# Design review: a minibinder for a mandelate racemase-like protein

The target is a mandelate racemase/muconate lactonizing enzyme C-terminal domain-containing protein from Streptomycetaceae.

Target sequence: MIAVELATARVSGRTRWDVLRLRDRDGAVGLGEYSDAGDGAARLWPGLAARLADGVEVATVLAELDQLATGPDRFTVLTVRGGLEQAATDLAARRAGQPLWRWLGGRAPRPVRRYANLNRALRHRTPEEFGEVAAAALATGYTALKCAPFDGLAPDERLRGGLDRARAVRRAAPGAELMVDVHGLLTLDQVLSAAGELAGLGLRWLEDAVAPDDPAGLAAVHAADIAPLAGGEFATAPEQVGPALRSGRLAWLLPDVKHAGGPTAARRLAEEALAAGAGVSLHSPSGPVATAAGLHLAAALGPSVETEFAFGEAAWRRLSVSPAESPDGPWITPPDGPGLGLDLDPAHWTVTSPTPAARRDLHRSSR

Its site combines an alanine-rich helix face with neighboring loops bearing aromatic and charged side chains. Every structure and binding effect described here is computed, not measured.

Starting binder, 77 residues: MLTREDKIIFVIYLYHFLQDEADNDDEDSPFTKEEREKLLAELKEMIEAILTGDDKKIDESDLDYDKELKKIMKSLK

Predicted complex (target, then binder):
Amino acid sequence: MIAVELATARVSGRTRWDVLRLRDRDGAVGLGEYSDAGDGAARLWPGLAARLADGVEVATVLAELDQLATGPDRFTVLTVRGGLEQAATDLAARRAGQPLWRWLGGRAPRPVRRYANLNRALRHRTPEEFGEVAAAALATGYTALKCAPFDGLAPDERLRGGLDRARAVRRAAPGAELMVDVHGLLTLDQVLSAAGELAGLGLRWLEDAVAPDDPAGLAAVHAADIAPLAGGEFATAPEQVGPALRSGRLAWLLPDVKHAGGPTAARRLAEEALAAGAGVSLHSPSGPVATAAGLHLAAALGPSVETEFAFGEAAWRRLSVSPAESPDGPWITPPDGPGLGLDLDPAHWTVTSPTPAARRDLHRSSR
Amino acid sequence: MLTREDKIIFVIYLYHFLQDEADNDDEDSPFTKEEREKLLAELKEMIEAILTGDDKKIDESDLDYDKELKKIMKSLK
Repeated sequence: MIAVELATARVSGRTRWDVLRLRDRDGAVGLGEYSDAGDGAARLWPGLAARLADGVEVATVLAELDQLATGPDRFTVLTVRGGLEQAATDLAARRAGQPLWRWLGGRAPRPVRRYANLNRALRHRTPEEFGEVAAAALATGYTALKCAPFDGLAPDERLRGGLDRARAVRRAAPGAELMVDVHGLLTLDQVLSAAGELAGLGLRWLEDAVAPDDPAGLAAVHAADIAPLAGGEFATAPEQVGPALRSGRLAWLLPDVKHAGGPTAARRLAEEALAAGAGVSLHSPSGPVATAAGLHLAAALGPSVETEFAFGEAAWRRLSVSPAESPDGPWITPPDGPGLGLDLDPAHWTVTSPTPAARRDLHRSSR
Repeated sequence: MLTREDKIIFVIYLYHFLQDEADNDDEDSPFTKEEREKLLAELKEMIEAILTGDDKKIDESDLDYDKELKKIMKSLK
């Protein structure tokens, strides 16, 4: 019998971190993050919680979520599955008295290289603000930065305005490794027309300029010789990215432990990329729980696996968990201790149960 | 204990938070208009210190990070 609790931290007026807590009968708690799952995630938890409370095995519930992951709800269902598998894996490692990286088959804890995702710290998104946030990330010790400069611009201003934003980051950070995330917002013709300007930024990678499962588009952008190409934050199975990886045209794979449907799928994706000679950086514009799960996975996979880290999104992020996050410039080590090696700091999270209202509707049965 | 990294992140976060409130005329703000104006002026100086690498000015800030953070956390409920 497993009890489900939901922990939410509001990060801004419009964004939040969403964490699942699985409590076993002995009081041990496993944590999993399902942030950015979409508004429909909340309606899934009452049914899932009832199944787990009735003693259904987590593996069976995960398989049921795989069956439900279809159509327009697929993304939400798989991200909720991602949270559930993270929590179950954390709980299993805690029960075994092992840090999660060892539970996943790793040989040693190791520092993981992180880069600063600037996107969640940006509010006005002017070129000046992009430069300010980039400079702040450098001042905290980052040596690699990623921005998504084309977001929030009207179609007829998107290319020019986005390039102005990206140039502001490069000017503020002339020696840093720089990545640009297109978010699929430019047409192929726009990407190709700007190839020289994008190449002039000196990018470590160009992310999501074309979908990894679009072989003609991938070939065209690769031939433009802009930068190594990256993608795959929404990939859930190796076959979705295998052809892009084997062709050599996708140089970086960016699995997300939430959106892949959990650490198992994220691991398989990373292993496919490494076997093909591609780089791996775990996609994590996420709160501290999903990021910690990714750190343990990266440590288990090997020293070449890196991570995204959401810079500046919440001033209190580091203290939202106990022990506090302890980055060291461009490095962060998986927390010590069983499982994830951290717990939620109750001062920063609101914890609720997903089933009390449904149970109260049946007052006649619970007296 | 706040680290230097904590202070830098807080400066960027608070500055942009307060600018967003001022630009959107947010009546639910945990800060009065007078408080916003005073903080924005101080934070603008800190942003300039970050941009120029003036670590001394950053380290010597007397901004009450705990007080201002508590206001924001309450507003996010």

Binder helix 1 lays Ile8, Ile9 and Ile12 across target Ala136, Thr140 and Phe311. Helix 2 meets the target helix around Glu132, and helix 4 covers target Trp316. Each step edits the parent sequence, meaning the best binder so far.

## The loop around target Ala314

Step 1 puts leucine in place of Tyr13, which lies against target Glu313, Ala314 and Ala315, and alanine in place of Met73, which touches target Trp316 and His348. Judged against the parent sequence, the variant's predicted hold is far looser. Leu13 reaches only the alanines, Ala73 has no lasting contact, and binder Leu69 leaves Trp316. Lost packing at either position could be responsible. The edits are dropped.

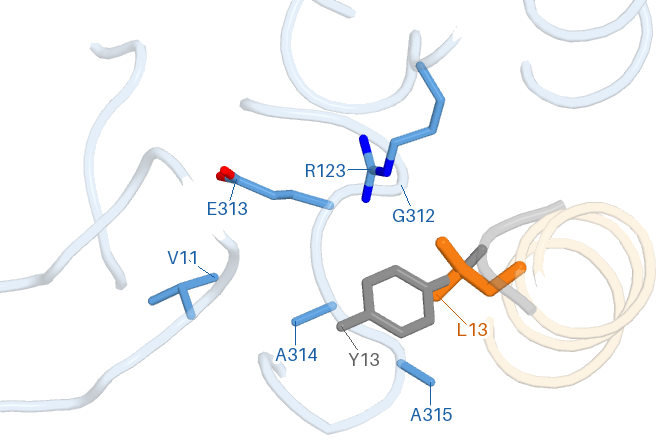
Leucine in place of Tyr13 near target Glu313, Ala314 and Ala315, with the old side chain gray, the new one orange and target residues blue. The close-ups each come from a single predicted structure, whose polar contacts are dashed; only those that persist from model to model count as bonds in the text.

## The polar patch and the flanks

Step 2 puts glutamine in place of His16 and methionine in place of Phe17. His16 touches target Arg123 and hydrogen-bonds to target Glu129, while Phe17 only grazes Arg123. For predicted binding, the pair is about neutral. Gln16 keeps those partners and adds a hydrogen bond to the backbone of target Ala121, and Met17 stays peripheral. One polar side chain seems to stand in for another. The parent sequence is unchanged.

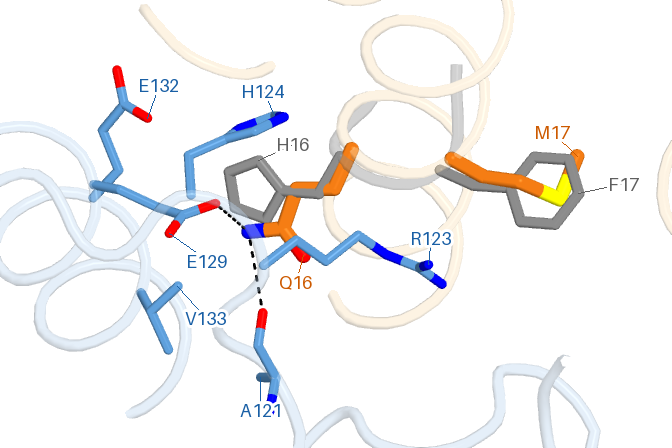
Glutamine in place of His16 and methionine in place of Phe17, near target Ala121, Arg123 and Glu129.

Step 3 puts proline in place of Glu5, which touches target Thr140 and forms a salt bridge with target Arg114, and lysine in place of Met73, beside target Trp316 and His348. The computed affinity exceeds that of the parent sequence. Pro5 keeps Thr140 but loses the bridge. Lys73 rests against Trp316 and hydrogen-bonds to His348, a setting that plausibly suits a long chain with a polar tip. Binder Asp20 and Asp23 also reach target His124, so the gain has no single clear source. Both edits are carried forward.

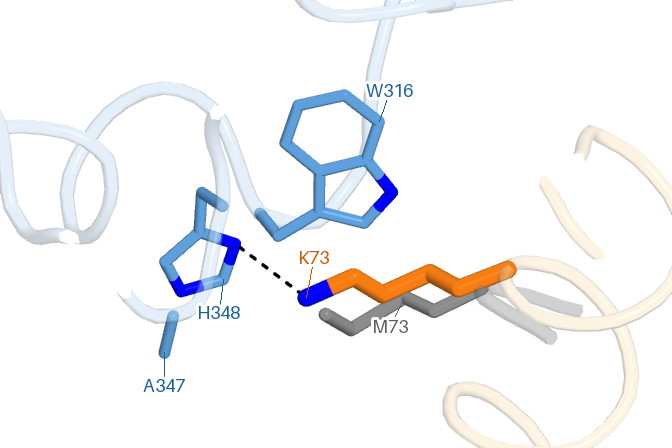
Lysine in place of Met73, near target Trp316, Ala347 and His348.

## Helix 1 beside target Arg123

Step 4 puts tyrosine in place of His16, which now touches target Arg123 and Glu129 and hydrogen-bonds to target Glu132, and glutamate in place of Asp23, which touches target His124. The variant is predicted to be about as able to bind as before. Tyr16 repeats the histidine's contacts and Glu23 only brushes His124, so the larger side chains appear to add little. Neither is kept.

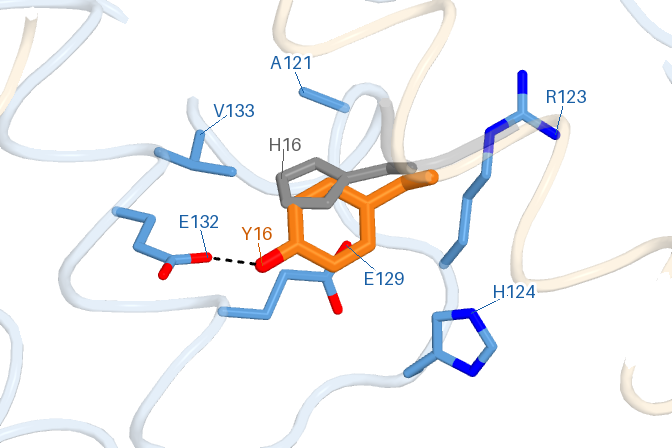
Tyrosine in place of His16, near target Arg123, Glu129 and Glu132.

Step 5 puts lysine in place of Tyr15, tyrosine in place of His16 and glutamate in place of Asp20. Tyr15 skims target Glu132, His16 sits as in step 4, and Asp20's backbone hydrogen-bonds to target His124. Together the edits are a predicted gain for binding. Lys15 forms a salt bridge with Glu132, Glu20 pairs with target Arg14 and Arg123, and Tyr16 extends to target Ala121 and Val133. Since the earlier tyrosine variant is neutral, the matched charges are a likely contributor, though no edit is isolated. All three are kept.

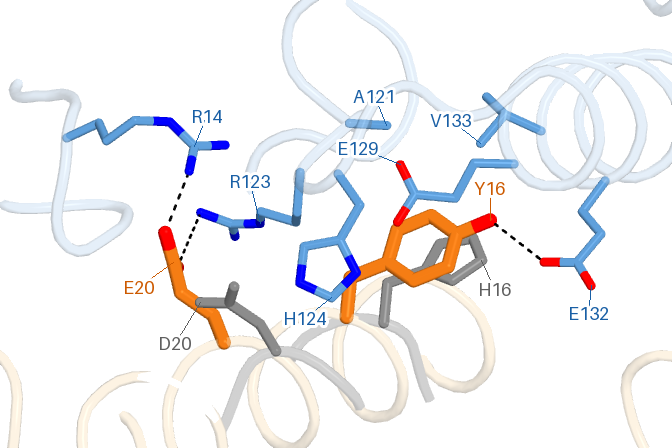
Tyrosine in place of His16 and glutamate in place of Asp20, near target Arg14, Ala121, Arg123 and Val133.

## Helix 2 and the target helix

Step 6 puts isoleucine in place of Arg36, which has no persistent target contact, and valine in place of Leu51, which grazes target Gly131, Glu132 and Ala135. The modeled complex suggests that the pair tightens binding. Ile36 stays off the interface, and Val51 settles against Glu132. Binder Ile12 gains target Val133 and Phe311, and Tyr13 gains target Val11, while Lys15 and Tyr16 lose their bonds to Glu132. The benefit may be indirect, through better seating of helix 1. Both edits join the parent sequence.

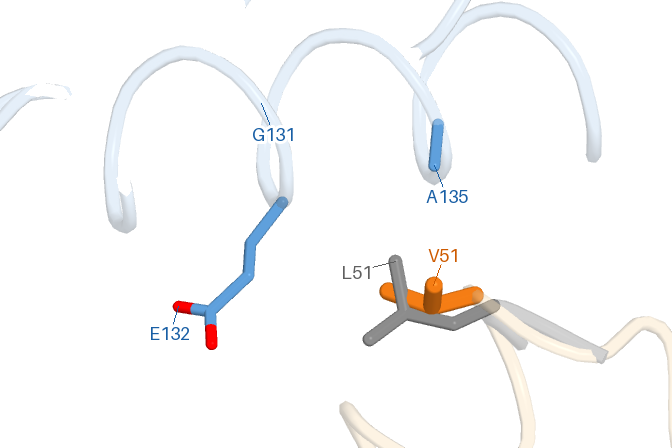
Valine in place of Leu51, near target Gly131, Glu132 and Ala135.

## The surface around target Phe311

Step 7 puts methionine in place of Ile9, which touches target Thr140 and Phe311, and glutamate in place of Tyr13, which lies along target Glu313 to Trp316 and hydrogen-bonds to the backbone of target Val11. Against the parent sequence, the predicted hold is much looser. Met9 trades Thr140 for target Gly312, Glu13 hardly engages, and binder Ile12 loses its new contacts. Replacing a well-seated ring with an acid near Glu313 is a likely cost, though methionine may share the blame. Both are discarded.

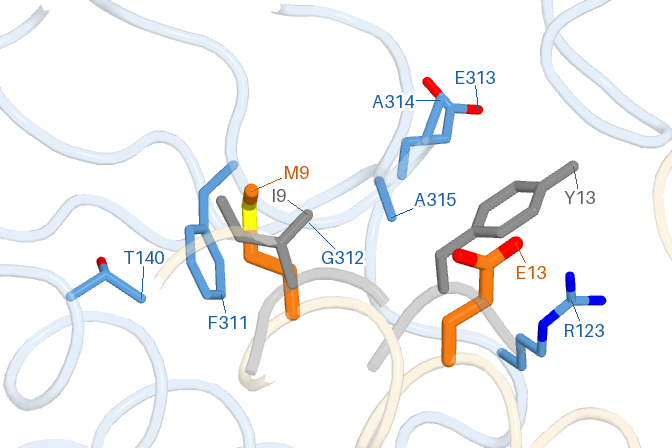
Glutamate in place of Tyr13 and methionine in place of Ile9, near target Thr140, Phe311 and Glu313.

## The edges at target His124 and His348

Step 8 puts glutamate in place of both Gln19 and Asp23, which contact target Arg123 and His124, and isoleucine in place of Lys73, which contacts target Trp316 and His348. For binding, the set is predicted to be detrimental. Glu19 hydrogen-bonds to His124 but sits near target Glu129. Glu23 retains only a salt bridge to Arg123, and Ile73 keeps its neighbors without the hydrogen bond. Charge repulsion and lost polar bonds may both contribute. The parent sequence stands.

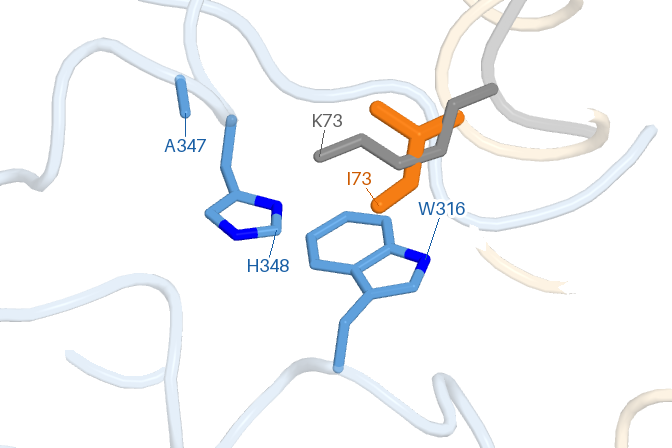
Isoleucine in place of Lys73, near target Trp316 and His348.

Step 9 puts methionine in place of Lys15, now salt-bridged to target Glu129, and aspartate in place of Gln19, which rests against target Arg123 and His124. The expected affinity trails that of the parent sequence. Met15 touches Arg123 and Asp19 hydrogen-bonds to His124, but the bridge is gone and binder Ile12 and Tyr13 lose some packing. A more negative helix probably suits the nearby target glutamates less well. Neither edit is retained.

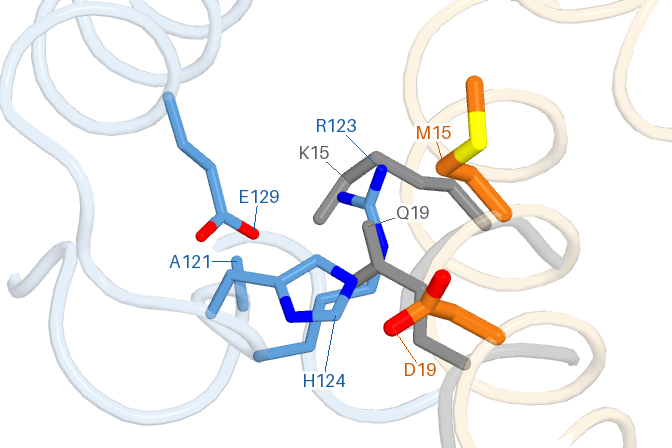
Aspartate in place of Gln19 and methionine in place of Lys15, near target Arg123, His124 and Glu129.

Step 10 puts glutamate in place of Gln19, beside target Arg123 and His124, and leucine in place of Glu20, which pairs with Arg123 and hydrogen-bonds to the backbone of target Gly13. This is a computed loss for binding. Leu20 touches Arg123 but can make neither polar bond, and Glu19 again bonds to His124 while approaching target Glu129. Either the missing bonds or the like charges could explain it. The edits are set aside.

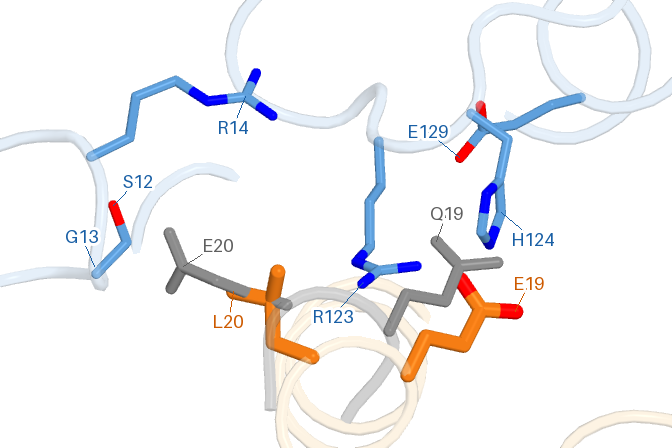
Leucine in place of Glu20 and glutamate in place of Gln19, near target Gly13, Arg123, His124 and Glu129.

## The middle of helix 1

Step 11 puts phenylalanine in place of Tyr13, which hydrogen-bonds to target Val11, and glutamine in place of Lys73, which meets target Trp316 and His348. The model suggests that this loosens binding. Gln73 preserves the lysine's contacts, whereas Phe13 keeps target Glu313 to Ala315 but loses Val11 and Trp316. That implicates the missing hydroxyl, although the lost charge at position 73 may also matter. The parent sequence remains.

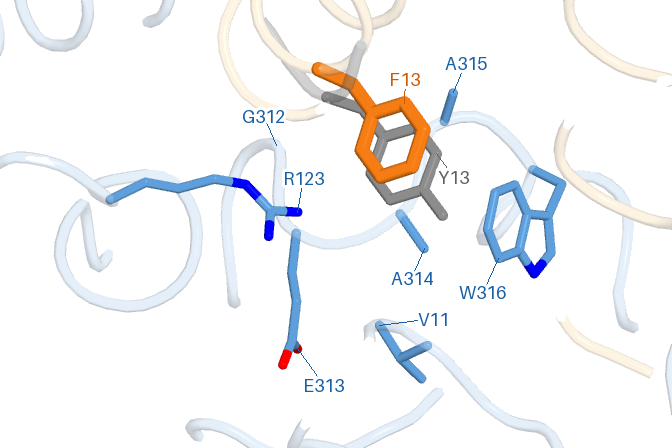
Phenylalanine in place of Tyr13, near target Val11 and Glu313 to Trp316.

Step 12 puts glutamine in place of Ile12, which nestles among target Val133, Ala136 and Phe311, and alanine in place of Tyr13, which spans target Val11 and the Ala314 loop. The variant's predicted grip is far weaker than the parent sequence's. Gln12 loses Val133, and Ala13 reaches only target Ala314 and Ala315. A polar amide on a hydrophobic patch and the missing ring are both plausible costs. Neither edit is adopted.

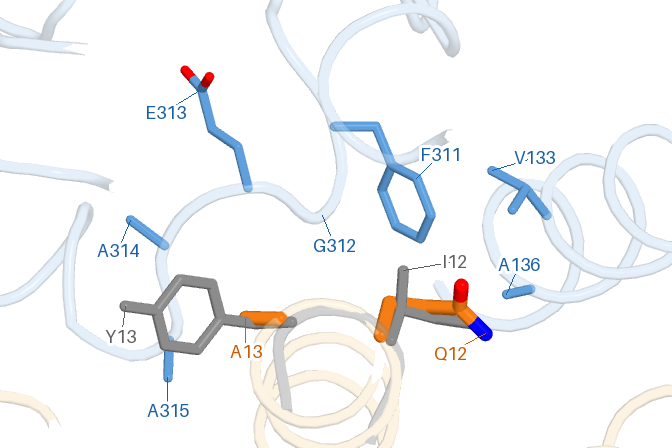
Alanine in place of Tyr13 and glutamine in place of Ile12, near target Val133, Phe311, Ala314 and Ala315.

Step 13 puts isoleucine in place of Phe10, aspartate in place of Tyr16 and leucine in place of Val51. The old residues touch target Ala315, Ala121 to Arg123, and Glu132, respectively. For predicted binding, the combination is strongly detrimental. Ile10 scarcely reaches Ala315, while Leu51 still meets Glu132. Asp16 keeps only Arg123 and brings its charge near target Glu129. Lost aromatic packing and repulsion are likely causes, but cannot be separated. The edits are dropped.

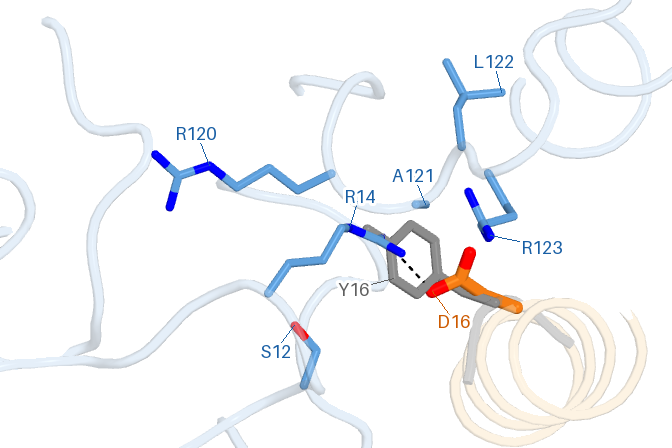
Aspartate in place of Tyr16, near target Ala121, Leu122 and Arg123.

## The whole interface

The best design comes from step 6 and is predicted to bind far better than the start. It carries Pro5, Lys15, Tyr16, Glu20, Ile36, Val51 and Lys73.

Final binder: MLTRPDKIIFVIYLKYFLQEEADNDDEDSPFTKEEIEKLLAELKEMIEAIVTGDDKKIDESDLDYDKELKKIKKSLK

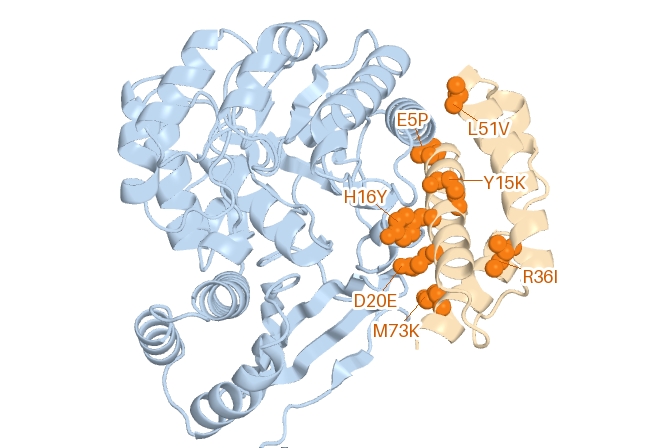
The final complex, with the target pale blue, the binder pale orange and side chains that differ from the start as orange spheres.

Because every step combines edits, preferences at single positions are inferences. The predictions favor a hydrophobic face of Ile8, Ile9 and Ile12 against the target helix and target Phe311, with Phe10 on target Ala315. They most consistently favor tyrosine at binder position 13, joining the target's Val11 backbone to its Ala314 loop. Position 16 accepts histidine, glutamine or tyrosine, with tyrosine in the best design.

Around that center, the predictions favor Lys15 facing the target glutamates, Glu20 and Asp23 facing target Arg123, and uncharged Gln19. Lysine at 73 suits target Trp316 and His348, and Ile36 and Val51 are favored as a pair. The predictions disfavor variants that replace Tyr13, make position 12 polar, remove the charge at 15 or 20, or put an acid at 16 or 19 near target Glu129.